Mutating a Minibinder Against Ribonuclease VapC

The target was the ribonuclease VapC from Gemmatimonadota.

Target sequence: MIPAGTPILLDTNILIYLARGGAASERLEARFGLRSRPLTPWISVVTVGEMLAFAERNSWGRRRVDAMQQLISELVVVDIRTDAVLHAYAAVDTHMTRAGTRMDQQNDVWIAATASAMGAVLLTTDRDFDPLHPTHLKREWIDPQSLS

Starting binder sequence: QKERRKELRRFKRRLEKEGKKKFKRLAKKLKESDFVDEEKKEKLLKEFKNDFEEIMKPFIKLVVNTSGSPEDVYEIFLKALEKMFKRILRKRKQ

Co-folded model of the target and the binder:
């Protein structure tokens, strides 16, 4: 289990599962206690942008958008402008470049930098973060099939 | 090195004091809110205090060990206290 004083940072796919609700959301809550933990989960500000774009691309109605906005309002949104995140971005980007690996999506570098800067455990369904674990980033990988 | 450790201990104490001050303000706001009954009020005040106490020292330790700007990371902790308060506040009428 992740210690109560350790922040959990959600990647965008995890947040989408939570926003949609249902079995996947219930399994995430049962496994991690995201709503019951003393320290509420965190997200990067870039994840907020990605959620808004996802809702638009999928033509979400008012009710679903309102539920998403309510969910985001319960989380701590971490801005990318802080020195800690900016320096972590440079470190993550440099590490990935030197290792000859690249993230397919640029926002993943910002999300990794946010988790790294804050000492948070990143919850993700994406293996793209594996090269950073555990040296630059602590992460808990979640098999998407375990959520069905 | 001795001067750096002394400065770090002072920084930790300052952060703890600031965090407790914020907690006390939020606890006062919670205490002044309307609850379904007095039993619920006492239960939620205790829950808020216990949640704060559970995370305060471990999170300060995390903040001072960050490689970036510890003050920027601590500001996020203060936002987290606000979210903790709001979560507890939403339960007051349930």
């Amino acid at each position: 289990m992740i210690p109560a004083g350790t922040p959990i940072l959600l990647d965008t796919n995890i947040l989408i599962y939570l926003a949609r609700g249902g079995a996947a959301s219930e399994r995430l809550e049962a496994r991690f206690g995201l709503r019951s933990r003393p320290l509420t989960p965190w997200i990067s500000v870039v994840t907020v942008g990605e959620m808004l774009a996802f809702a638009e691309r999928n033509s979400w109605g008012r009710r679903r958008v309102d539920a998403m906005q309510q969910l985001i309002s319960e989380l701590v949104v971490v801005d990318i402008r802080t020195d800690a995140v900016l320096h972590a971005y440079a470190a993550v980007d440099t590490h990935m470049t030197r290792a000859g690996t690249r993230m397919d999506q640029q926002n993943d570098v910002w999300i990794a930098a946010t988790a790294s800067a804050m000492g948070a455990v990143l919850l993700t369904t994406d293996r793209d973060f594996d090269p950073l674990h555990p040296t630059h980033l602590k992460r808990e990988w979640i098999d998407p099939q375990s959520l069905s | 090195q001795k001067e750096r450790r002394k400065e770090l201990r002072r920084f930790k104490r300052r952060l703890e004091k600031e965090g407790k001050k914020k907690f006390k303000r939020l606890a006062k706001k919670l205490k002044e809110s309307d609850f379904v009954d007095e039993e619920k009020k006492e239960k939620l005040l205790k829950e808020f205090k216990n949640d704060f106490e559970e995370i305060m020292k471990p999170f300060i330790k995390l903040v001072v060990n960050t490689s970036g700007s510890p003050e920027d990371v601590y500001e996020i902790f203060l936002k987290a206290l606000e979210k903790m308060f709001k979560r507890i506040l939403r339960k007051r009428k349930q």

Nothing was measured experimentally; all structures and binding effects are computational predictions.

Candidate 1. L62F/K79W/A80G/R90Q was applied to the starting binder, the initial baseline. L62, in helix 2, had grazed target M118 and G119. In helix 3, K79 had lain near target V76 and V77, A80 near target L39 and V76, and R90 had formed a salt bridge with target E74. The variant showed much poorer predicted binding and could not be docked reliably. Added aromatic bulk, a helix-weakening glycine and the missing charge were all possible causes.

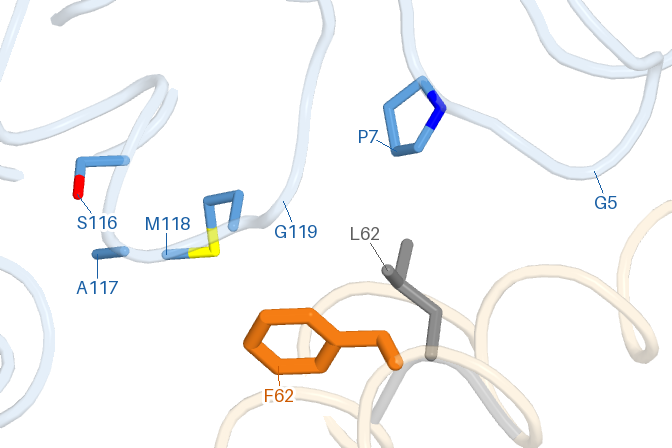
L62F, laid onto the baseline pose near target P7, M118 and G119, with the old side chain gray, the new one orange and target residues blue. In every panel, a dashed line is a polar contact in that particular model; the description keeps to bonds found in a majority of the models.

Candidate 2. A80Y alone enlarged the helix 3 alanine that had lightly touched target L39 and V76. Modeling suggested that it greatly loosened binding relative to the baseline. No dependable pose emerged. A residue with few contacts does not necessarily have room to grow, and the tyrosine ring probably exceeded the space available.

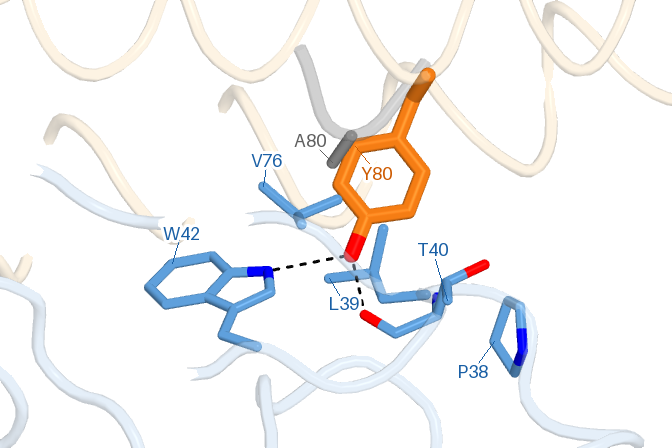
A80Y with target L39, T40, W42 and V76.

Candidate 3. M84K replaced a helix 3 methionine that had made only marginal contact with target P38. The mutation was predicted to weaken binding greatly. K84 hydrogen-bonded to the backbone of target R37, while binder R87 lost its own bond to that backbone. The lysine may have competed with the arginine, placing a second positive charge where one already served.

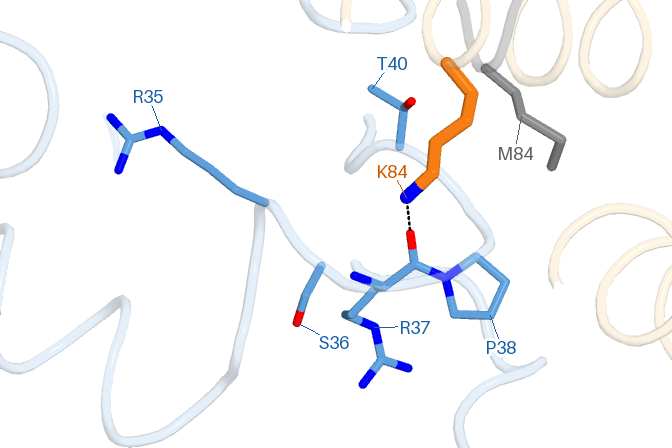
M84K with target R37, P38 and T40.

Candidate 4. E54I/I55M altered two neighbors in helix 2. Both had rested against target P38, and I55 had also reached target L39. The variant showed better predicted binding and became the baseline. I54 kept the contact with target P38, whereas M55 packed only against target L39. A hydrocarbon side chain plausibly suited the nonpolar proline ring better than a charged glutamate, although neither mutation was tested alone.

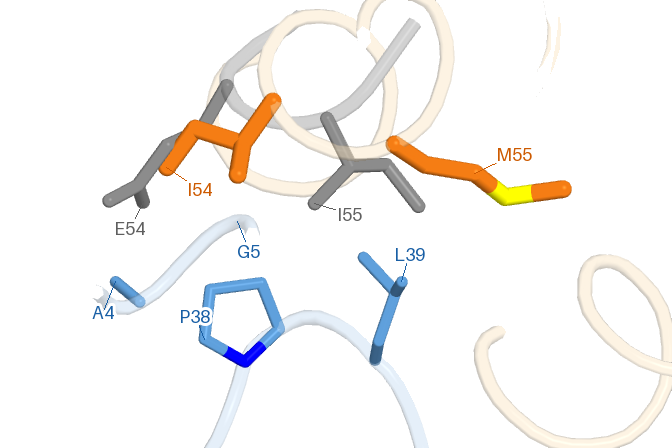
E54I/I55M with target A4, G5, P38 and L39.

Candidate 5. P58Q/F59E/S67R/R87A changed three parts of the binder. In helix 2, P58 had packed against target P7 and F59 against target W42. Loop residue S67 had brushed target H87, and R87 in helix 3 had hydrogen-bonded to the backbone of target R37 and P38. Modeling suggested far looser binding than the baseline's. The variant had no convincing placement on the target, perhaps because it gave up nonpolar packing and backbone bonds at once.

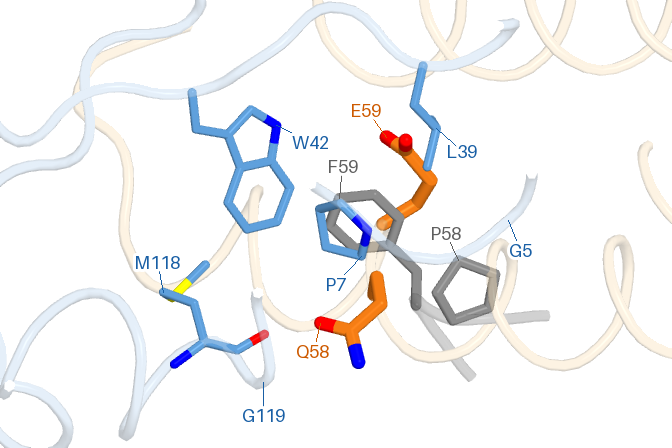
P58Q/F59E with target P7, L39 and W42.

Candidate 6. F59R/L62Q introduced polar side chains into helix 2, where F59 had contacted target W42 and L62 target M118. The pair was predicted to weaken binding greatly. The binder shifted, R59 lay against target P7, and Q62 found no lasting partner. Binder I54 and P58 also lost their contacts with target P38 and P7, respectively. Tryptophan and methionine offer largely nonpolar surfaces, which the original side chains probably covered better.

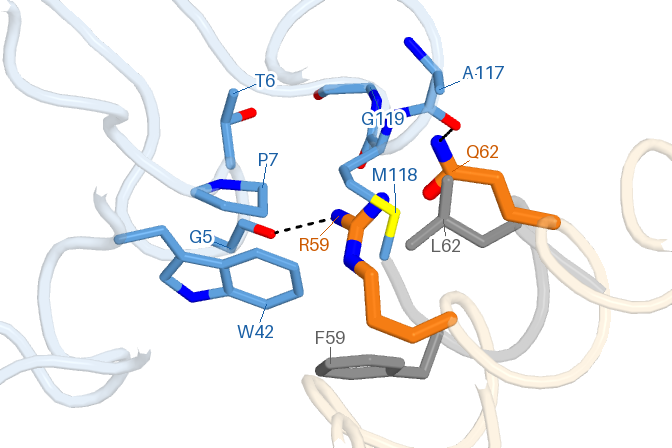
F59R/L62Q with target P7, W42 and M118.

Candidate 7. L62H/D72L/K79L/K83L combined one mutation in helix 2 with three in helix 3. L62 had touched target M118, D72 target T82, and K79 had hydrogen-bonded to the backbone of target V77. K83 had lain across target T40, L75 and V76 while bonding to the backbone of target S73. The variant showed much poorer predicted binding. In a shifted pose, H62 bonded to the backbone of target G119, L72 met target M118, L79 had no stable contact, and L83 packed against target E74, L75 and V76. Leucine side chains cannot donate hydrogen bonds, so losing both lysine bonds may have outweighed the new contacts.

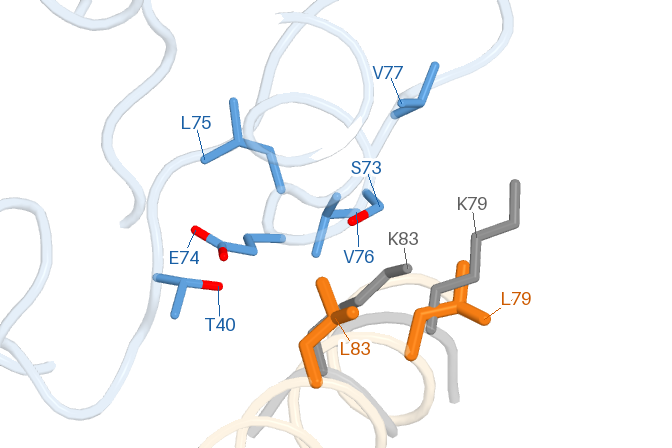
K79L/K83L with target T40, S73, L75, V76 and V77.

Candidate 8. I54T/I76T/M84Q/R90H made three nonpolar positions more polar and replaced an arginine. I54 in helix 2 had packed against target P38, and I76 in helix 3 against target M118. Farther along helix 3, M84 had skimmed target P38 and T40, and R90 target E74. The modeled complex suggested that these mutations greatly loosened binding. The pose moved, with T54 still on target P38, T76 against target W42 and M118, Q84 making only faint contacts, and H90 disengaged. Threonine is branched like isoleucine but smaller and hydroxylated, so it may have buried these surfaces less favorably.

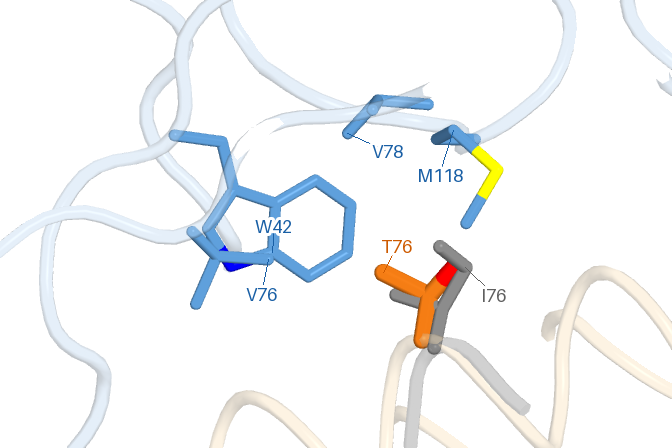
I76T with target W42, V76, V78 and M118.

Candidate 9. L62V/K83M shortened the helix 2 leucine on target M118 and replaced the helix 3 lysine that had spanned target T40, L75 and V76 and bonded to the backbone of target S73. The pair was predicted to weaken binding. V62 still reached target M118, and M83 packed against target T40, E74 and V76, but the bond to target S73 was gone. Methionine mimics lysine's long stem without its amino group, a likely loss here as with K83L, though the smaller valine could also have contributed.

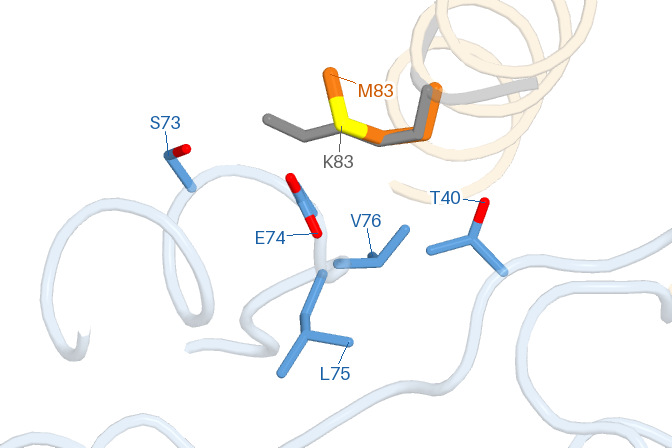
K83M with target T40, S73, E74 and V76.

Candidate 10. I54F/I76M exchanged two isoleucines for other nonpolar residues. I54 in helix 2 had contacted target P38, and I76 in helix 3 target M118. The variant showed much poorer predicted binding. Both contacts survived, F54 added target G5, and M76 added target V78, while binder K83 lost target T40. These contacts did not explain so large a decline; side-chain shape may have mattered as well as hydrophobicity.

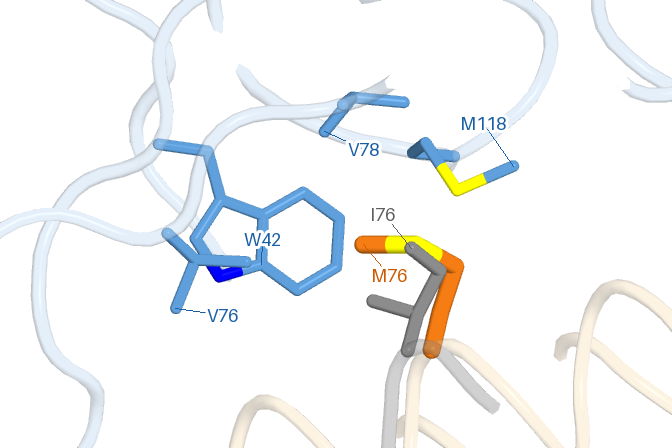
I76M with target W42, V78 and M118.

Candidate 11. G68V added a side chain in the loop between helices 2 and 3, where glycine had only just reached target D83 and A84. The modeled complex suggested essentially no change in binding, and the baseline was retained. V68 packed against target A84 and M118. Any benefit may have been offset by fitting a branched residue into a flexible loop position.

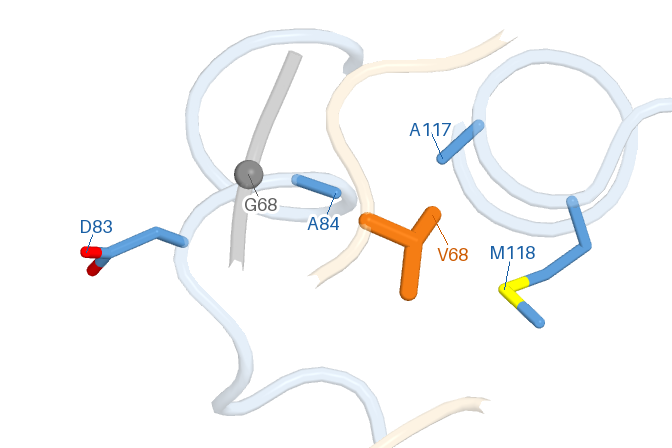
G68V with target D83, A84 and M118.

Candidate 12. R87M removed the helix 3 arginine that had hydrogen-bonded to the backbone of target R37 and P38. The mutation was predicted to weaken binding. M87 made only slight contact with target T40. This single mutation pointed to the value of arginine's guanidinium group, which can donate hydrogen bonds to several backbone carbonyls, as methionine's side chain cannot.

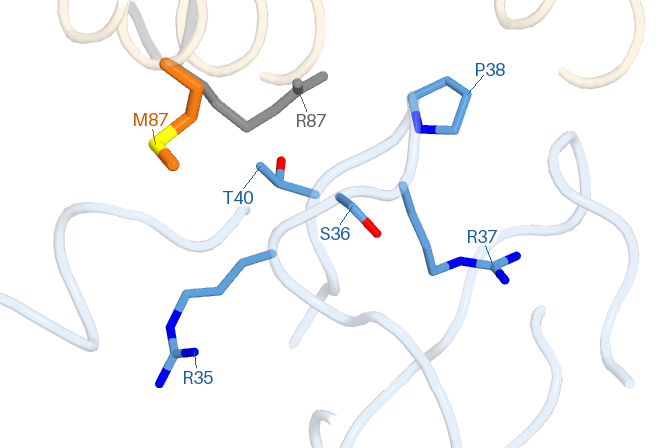
R87M with target R37, P38 and T40.

Candidate 13. K79Q replaced the helix 3 lysine that had bonded to the backbone of target V77. The variant showed better predicted binding and became the baseline, now carrying E54I/I55M/K79Q. Q79 preserved the bond and also packed against target V76. Elsewhere, binder K83 gained a bond to the backbone of target L75, and binder R90 formed a salt bridge with target E74. A neutral amide probably suited this strand because it could hydrogen-bond without burying a charge, an option unavailable to the leucine tried earlier.

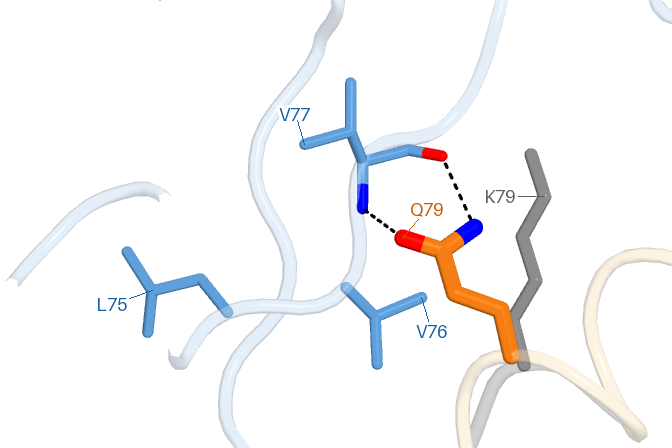
K79Q with target L75, V76 and V77.

Candidate 14. P58I/F59Y/L62F/A80V enlarged four residues. In helix 2, P58, F59 and L62 had packed against target P7, W42 and M118, respectively; in helix 3, A80 had grazed target V76. Modeling suggested much looser binding than the baseline's. No reliable complex was obtained. Crowding was a plausible cause, consistent with A80Y, but it could not be assigned to any one position.

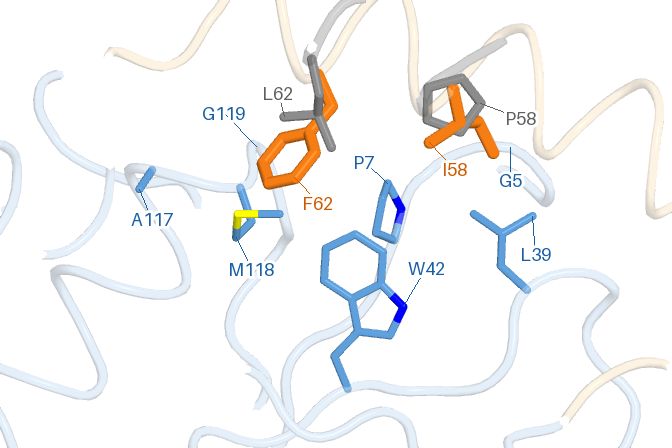
P58I/L62F, laid onto the baseline pose, with target P7, W42 and M118.

Candidate 15. E16K/D51G/M55V/G68V spanned helices 1 and 2 and the loop after them. E16 had made no consistent target contact, D51 had packed against target P38, M55 had barely reached target L39, and G68 had lain near target D83 and A84. The combination was predicted to strengthen binding and became the baseline. V55 packed against both target P38 and L39, while G51 only brushed target P38, V68 only brushed target A84, and K16 stayed clear of the interface. Binder I54, V73 and I76 gained contacts with target A4, M118 and W42, respectively, although some backbone hydrogen bonds disappeared. Smaller residues at 51 and 55 may have let the helices settle more snugly. No mutation could be credited individually, and G68V alone had appeared neutral on an earlier baseline.

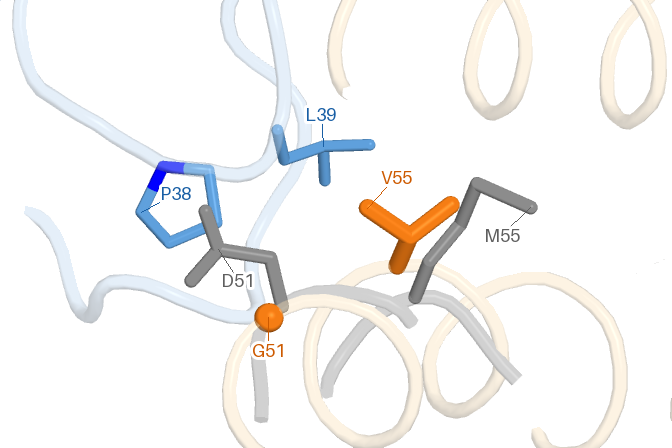
D51G/M55V with target P38 and L39.

The best design overall was candidate 15, which differed from the start by E16K/D51G/E54I/I55V/G68V/K79Q. Its predicted binding was far better than the starting binder's, and its interface was modeled with confidence.

Final binder sequence: QKERRKELRRFKRRLKKEGKKKFKRLAKKLKESDFVDEEKKEKLLKEFKNGFEIVMKPFIKLVVNTSVSPEDVYEIFLQALEKMFKRILRKRKQ

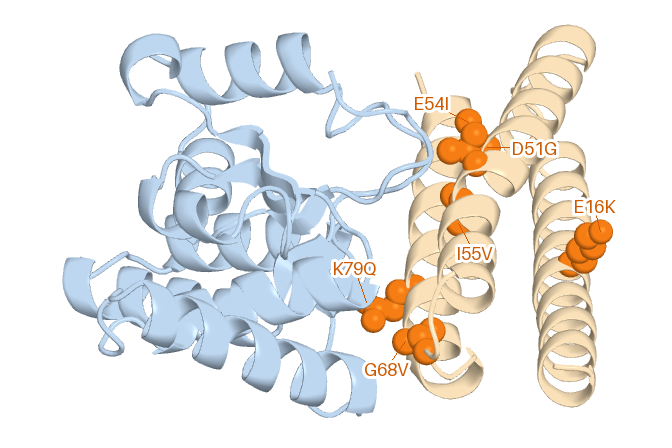
The whole final complex, with the target pale blue, the binder pale orange and side chains that differ from the start as orange spheres.

For this target, the predictions favored closely fitted nonpolar side chains along binder helices 2 and 3. I54 and V55 covered the target loop around P38 and L39, while P58 met target P7. F59 and I76 packed against target W42, and L62 and V73 against target M118. Position 80 did best as alanine, and position 84 as methionine beside target P38.

The predictions also favored hydrogen-bond donors in helix 3 facing the target's backbone: a neutral glutamine at binder position 79 for target V77, lysine at 83 for target S73, and arginine at 87 for target L34, R35 and R37.

The clearest things to avoid, each predicted from a single mutation, were a bulky ring at binder position 80, lysine at 84 and a nonpolar replacement for R87. Evidence from combined mutations also argued, less firmly, against polar or larger residues at 58, 59 and 62, threonine or phenylalanine at 54, replacing I76, and removing the donors at 79 and 83.